The target was a DUF177 domain-containing protein from Elusimicrobiota.

Target sequence: MNYADYDVPEDLVFRTKDIIRMKGLKCSAKLAPKDFENILSEPNKITSVKVNLNFSISQKDILVQGRVYGATKLQCGRCLDIFDGSFDEEFIETYSIKSEIIDIMYEVIQTLALIESITFVCDENCKGLCDQCGKNKNKENCGCVRQNFSAFAVLKKDK

Starting minibinder sequence: MSLRERVRRVYLAQLAFIERKHERQKARAARRFGGDEDVQAILDDFYRRAPRKLYRRYLRDLAAL

Predicted structure:
């Protein structure tokens, strides 16, 4: 049987008997990003999700090696610009041949949860925003100088 | 809670998730007389690499703060 002709379930819920009948399975799928809108916090979003799967049968088990990869649009935590990101994650799991189904979508969601971060940066050397004018210091040299308007600075002046 | 502590808690949760998966898979292998040597090598390699990847991500996230 040519694995290229196998219809991958859209929900990635596989019937174990199909995998056993084929004596293993290698397949891939492109998933709809709308199914993963809750993985990243706004305004960050996943823009593509692809999976590669390898099902291997070993005695009483099915070994699944999965790769979950794709693209994101992320807001930089320093300069606030939206930039292009990517992810390339893997998972591994074993299932009993006695199980009726193998829920790969569950594993994909668990794996994608690993890409979330408290903050993302567009570059490790990102200069961020000017705290006076708000311009992106990576793109512009605004020439702003932090003016000392604190009450403490005023009091020193009057001394 | 500080942002640094939040980053640390996320990392520890991810690590715990990976370790729980590893323990379940070790228990399965033990019940099956050691299983397939190629399968064991694949599992060993994954669980050697995954915690290191999580730790590097944790350091990156700390540096981004």
């Amino acid at each position: 049987m040519n694995y290229a002709d196998y219809d991958v379930p859209e929900d990635l819920v596989f019937r174990t008997k199909d995998i056993i009948r084929m004596k293993g399975l290698k397949c891939s799928a492109k998933l709809a990003p709308k199914d993963f809108e809750n993985i990243l916090s706004e305004p960050n979003k996943i823009t593509s999700v692809k999976v590669n799967l390898n099902f291997s049968i070993s005695q009483k088990d099915i070994l699944v090696q999965g790769r979950v990869y794709g693209a994101t649009k992320l807001q930089c935590g320093r300069c606030l610009d939206i930039f292009d990101g990517s992810f390339d994650e893997e998972f591994i799991e074993t299932y009993s041949i006695k199980s009726e189904i193998i829920d790969i979508m569950y594993e994909v969601i668990q794996t994608l949860a690993l890409i979330e971060s408290i903050t993302f940066v567009c570059d490790e050397n990102c200069k961020g925003l000017c705290d006076q004018c708000g311009k992106n210091k990576n793109k512009e040299n605004c020439g702003c100088v932090r003016q000392n308007f604190s009450a403490f600075a005023v009091l020193k002046k009057d001394k | 809670m500080s942002l640094r502590e939040r980053v640390r808690r996320v990392y520890l949760a991810q690590l715990a998730f990976i370790e729980r998966k590893h323990e379940r898979q070790k228990a399965r292998a033990a019940r099956r007389f050691g299983g397939d040597e190629d399968v064991q090598a694949i599992l060993d390699d994954f669980y050697r690499r995954a915690p290191r990847k999580l730790y590097r991500r944790y350091l990156r996230d700390l540096a981004a703060l």

None of these binders was made or assayed, and all structures and effects on binding are computed predictions.

## Variant 1: F46H

The edit F46H, in the binder's second helix, left predicted binding unchanged. F46 had rested against the target's strand residues E90, F91 and I92, and histidine covered the same stretch, while binder I42 gained contact with I92. A smaller, more polar ring apparently served as well as phenylalanine. The starting design remained the running best.

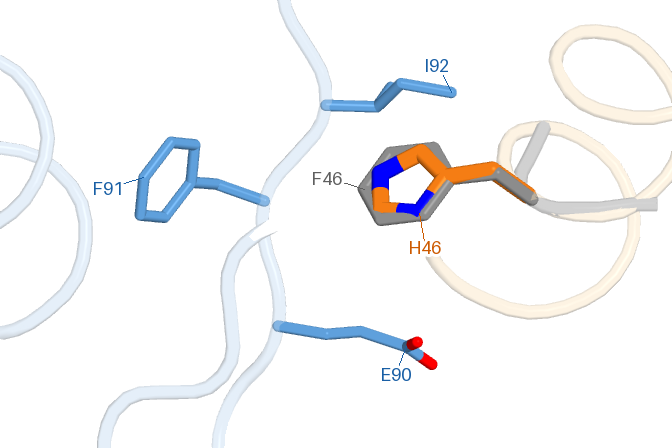
F46H beside target E90, F91 and I92, with the old side chain in gray, the new one in orange and target residues in blue. Dashes in these pictures mark polar contacts in a single prediction; the text counts only contacts that most of the models share.

## Variant 2: R49Q

R49Q, also in the second helix, was predicted to be harmless and was not retained. Arginine had formed a salt bridge with target E90, whereas the uncharged glutamine found no stable partner. Binder R28 also lost its hydrogen bond to target T94. The salt bridge seemed to contribute little, as is common when water competes for both charges.

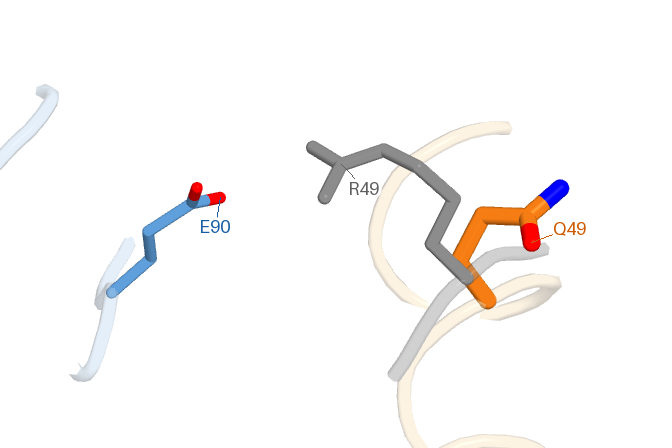
R49Q and target E90.

## Variant 3: L65N

Changing the binder's last residue, L65N, gave a variant that was inferior by the score and was discarded. Leucine had only grazed target T119, and asparagine formed a hydrogen bond with it. The contacts did not explain the decline, although the cost of stripping water from an amide may have outweighed the new bond.

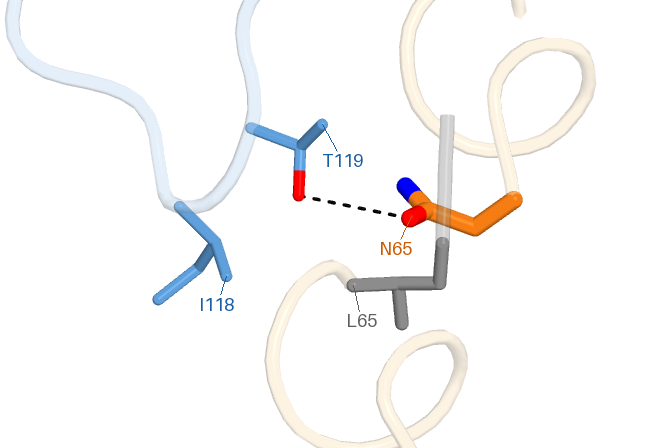
L65N near target I118 and T119.

## Variant 4: R24M and L43Y

Predicted binding was reduced when R24M in the first helix was combined with L43Y in the second, and neither was kept. Methionine gave up the arginine's salt bridge with target E93. Tyrosine preserved the leucine's contact with target I92, extended to L63 and T94, and hydrogen-bonded to T94. However, binder K21 lost its hydrogen bond to the I92 backbone, and R28 its bond to T94. Either the missing charge or crowding by the ring could have been responsible.

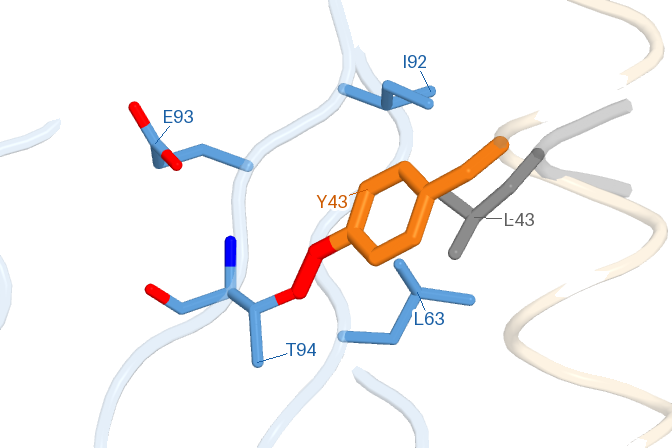
L43Y among target L63, I92, E93 and T94.

## Variant 5: F33G

F33G, in the loop between the binder's helices, was predicted to be beneficial, and this variant became the running best. Phenylalanine had made no lasting contact with the target, and glycine itself only brushed target K60. The gains lay with its neighbours: the backbones of R32 and G34 hydrogen-bonded to K60, and D36 settled against target S58, although R32 stopped packing against target D61. Glycine permits backbone angles that other residues disfavor, which may have let the loop fit the target more closely.

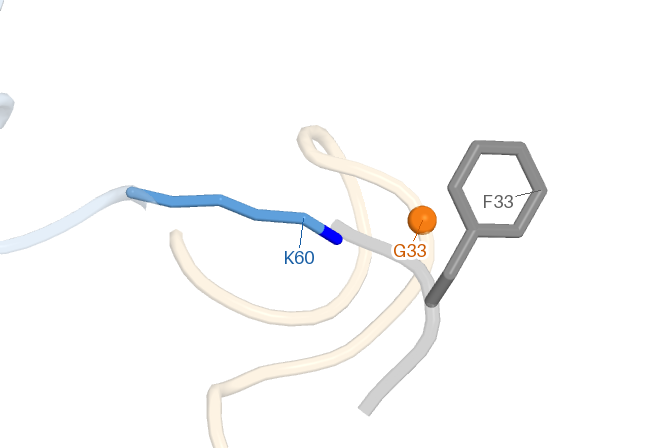
F33G near target K60, with the old binder superimposed on the new pose.

## Variant 6: Y47L and L65M

Together, Y47L in the second helix and L65M at the C-terminus were predicted to be highly damaging, and both were dropped. Y47 had lain against target I92, a contact that leucine did not maintain. At the terminus, methionine kept a faint contact with target R78 but not with T119. The binder's K21 and D38 lost hydrogen bonds to the I92 backbone and S58, respectively, while its Q14 gained one to the E116 backbone and F17 met L114. The interface appeared to have shifted, but the decline could not be assigned to either edit.

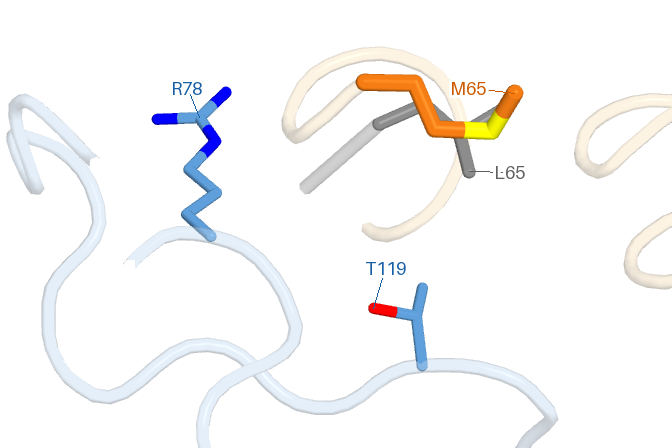
L65M near target R78 and T119.

## Variant 7: D36N

The loop edit D36N was predicted to be neutral, so the running best stood. Aspartate had hydrogen-bonded to target S58 and the backbones of Q59 and K60, but sat close to the like charge of target D61. Asparagine bonded to D61 instead and still engaged S58 and Q59. Meanwhile, binder R32 and G34 lost their bonds to K60, and D38 its bond to S58. Relief of the repulsion may have offset these losses.

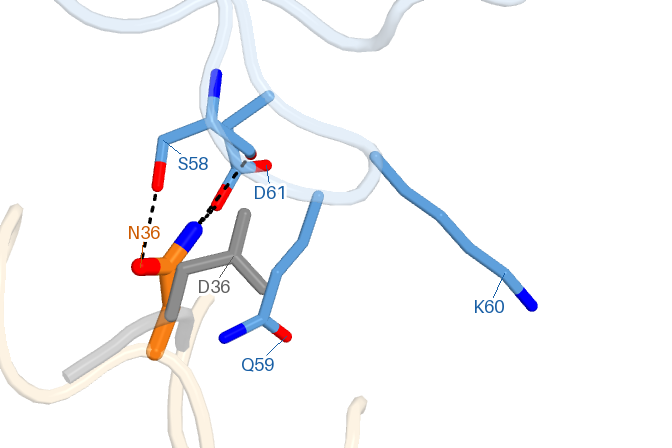
D36N with target S58, Q59, K60 and D61.

## Variant 8: Q25R and L43Y

Pairing Q25R in the first helix with L43Y sharply reduced predicted binding, and the pair was rejected. Q25 had hydrogen-bonded to both target E93 and the backbone of I92; arginine formed a salt bridge with E93 but abandoned the backbone. Tyrosine again reached target L63 and bonded to T94. Binder K21 lost its own bond to the I92 backbone, and R32 and G34 let go of K60. An added charge pair seemed a poor exchange for bonds to the strand's backbone, though the tyrosine, shared with variant 4, was equally suspect.

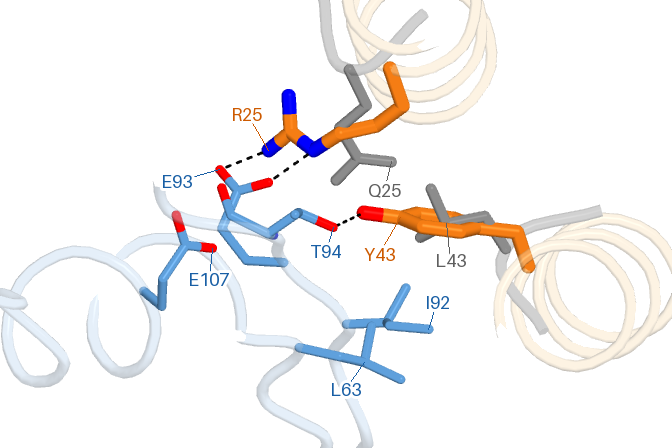
L43Y and Q25R with target L63, I92, E93, T94 and E107.

## Variant 9: R57Y and A64L

The variant carrying R57Y and A64L, both late in the second helix, was inferior by the score and went no further. R57 had linked two parts of the target, through a salt bridge with E89 and a hydrogen bond to the L114 backbone. Tyrosine engaged only E89, without a complementary charge. Leucine kept the alanine's contacts with target R78 and V121 and added E124, but binder A63 lost its backbone bond to R78. Losing the arginine's link was a plausible cause, though it was not tested alone.

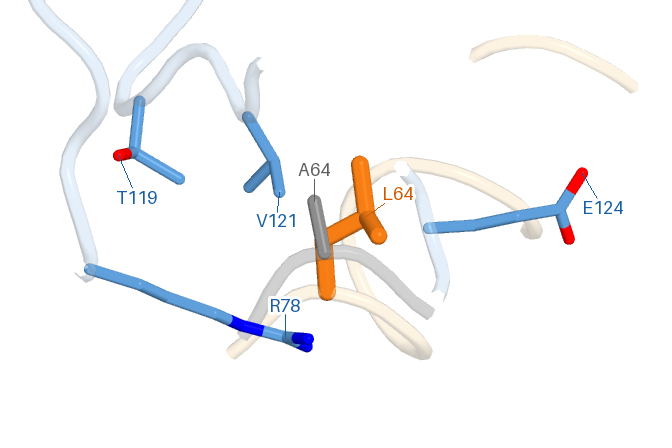
A64L near target R78, T119, V121 and E124.

## Variant 10: L65V

L65V was predicted to be tolerated but was not adopted. Leucine had lightly touched target R78 and T119, and the shorter valine skimmed only T119. Set beside L65N, this suggested that the terminal side chain mattered little for packing, though a nonpolar group may have suited it better than an amide.

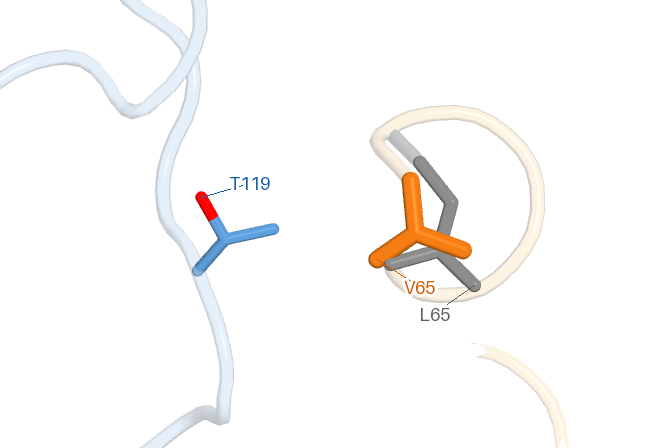
L65V beside target T119.

## Variant 11: D38Q and I42L

With D38Q and I42L, both early in the second helix, predicted binding was unchanged, as was the running best. Glutamine did not keep the aspartate's hydrogen bond to target S58. Isoleucine had packed against target L63, whereas leucine made only glancing contacts with L63, Q65 and I92. The binder's loop also lost bonds to target K60 and the Q59 backbone. None of these interactions appeared indispensable.

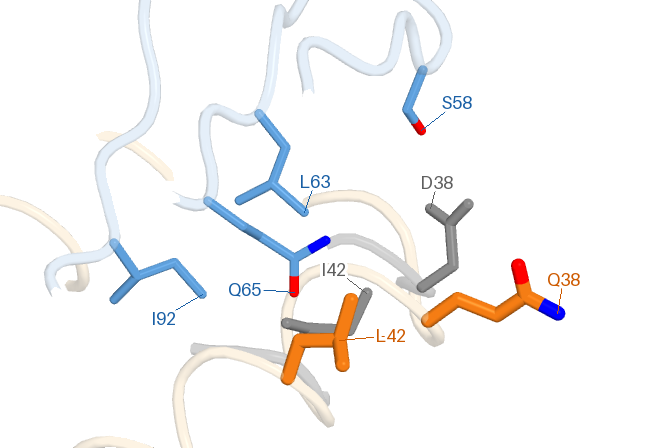
I42L and D38Q with target S58, L63, Q65 and I92.

## Variant 12: R49I

R49I had no clear effect on predicted binding and was left aside. The salt bridge with target E90 disappeared, and isoleucine made no persistent contact in its place. Since polar and nonpolar replacements had now given the same outcome, position 49 seemed not to need its charge.

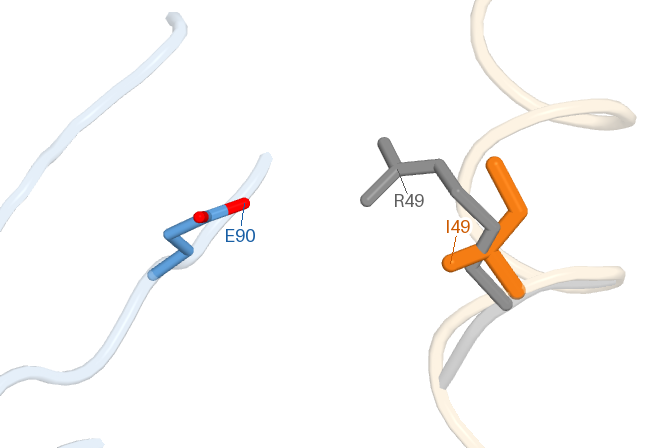
R49I and target E90.

## Variant 13: Y47R

Y47R was predicted to be neutral and did not displace the running best. Arginine lost the tyrosine's packing against target I92, binder K21 lost its bond to that residue's backbone, and the loop loosened at target Q59 and K60. In possible compensation, binder I42 met I92, I18 met L114, and Q14 bonded to the E116 backbone. The loss of the Y47 and K21 contacts with I92 was therefore not enough to explain variant 6.

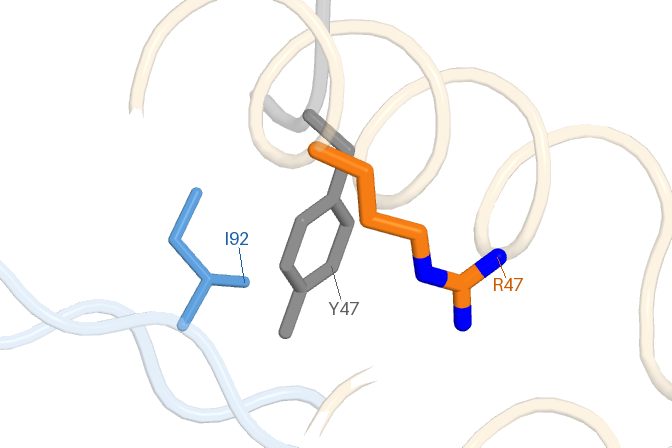
Y47R and target I92.

## Variant 14: V7W and G33Q

The combination of V7W in the first helix and G33Q in the loop was predicted to be deleterious and was not carried forward. Tryptophan extended the valine's contact with target I118 to S117, and binder L3 also reached I118. Glutamine made no stable contact, and the flanking R32 and G34 lost their bonds to target K60. Binder R32 again packed against target D61, while K21 gained a salt bridge with E93 and Q25 stopped packing against it. The reversal in the loop fitted a preference for glycine, although the bulky tryptophan may also have contributed.

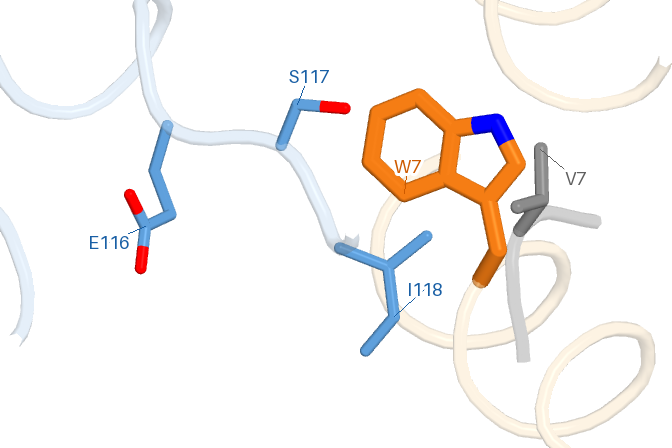
V7W beside target E116, S117 and I118.

## Variant 15: V10H and I42K

Predicted binding was improved by V10H in the first helix together with I42K in the second, making this the new running best. Valine had touched only target I118. Histidine lay along E116, S117 and I118 and hydrogen-bonded to the E116 backbone, so its ring offered this target loop both a flat surface and a polar partner. Lysine kept the isoleucine's contact with target L63, presumably through its aliphatic stem, and its charge may have suited the acidic surroundings. Binder G34 and D36 lost some bonds to target K60 and Q59. The new contacts pointed to histidine, but neither edit was tested separately.

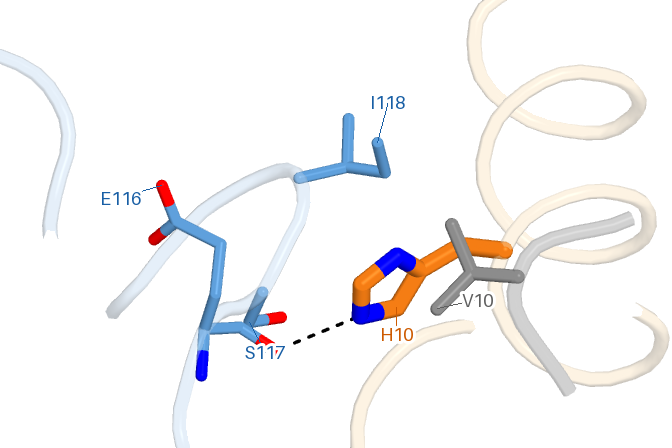
V10H against target E116, S117 and I118.

## Variant 16: L43K

L43K, in the second helix, was predicted to be harmless but brought no gain and was not kept. Like leucine, lysine packed against target I92 and T94, and it added a hydrogen bond to T94. In exchange, binder K21 and R28 lost their bonds to the I92 backbone and T94, and K42 left target L63. A flexible chain may have fitted here more readily than the rigid tyrosine tried earlier.

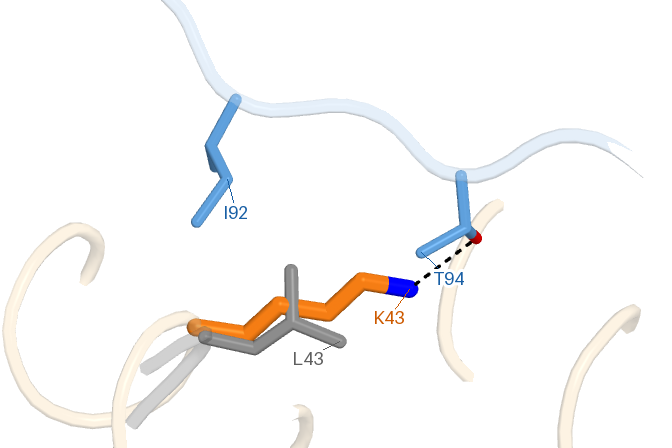
L43K with target I92 and T94.

## Interface preferences

The best design overall was variant 15, which carried F33G, V10H and I42K. It was far superior to the starting design by the score, and its interface was predicted with confidence.

Final sequence: MSLRERVRRHYLAQLAFIERKHERQKARAARRGGGDEDVQAKLDDFYRRAPRKLYRRYLRDLAAL

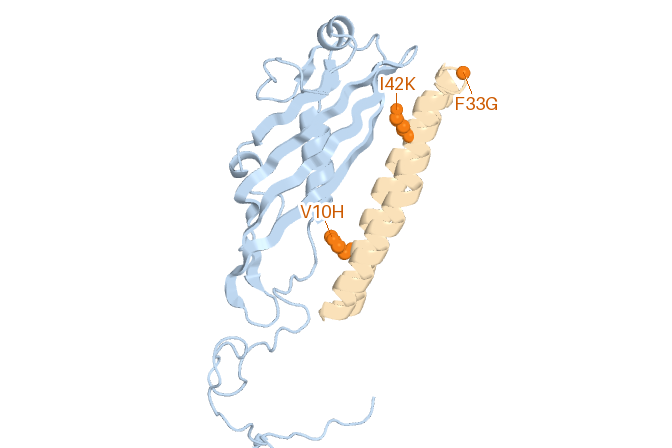
The final complex, with the target in pale blue, the binder in pale orange and side chains that differ from the start as orange spheres.

The predictions favored a binder that met the target's acidic strand, D88 to T94, with both basic and nonpolar side chains. Binder R28 paired with E93, K53 and R57 with E89, and K21 with the helical E107. Q25 and K21 hydrogen-bonded to the I92 backbone, while L43, F46 and Y47 covered its side chain. Position 46 accepted either ring tried, position 43 accepted lysine, and the individual contacts of Y47 and R49 were dispensable.

Along target L114 to I118, the favored design placed histidine at position 10, supported by packing from R6, V7, Q14 and F17 and by the backbone bond from R57. On the other side, the predictions favored glycine at position 33, with a polar residue at 36 facing target S58 and Q59, and accommodated lysine at 42 against target L63.

The predictions argued against asparagine at position 65. Tyrosine at 43, the Y47L and L65M pair, tryptophan at 7, and replacements of R24, Q25, G33, R57 or A64 also warranted caution, although their effects were seen only in combination. Added contacts alone were an unreliable guide, since several variants gained them while their predicted binding fell.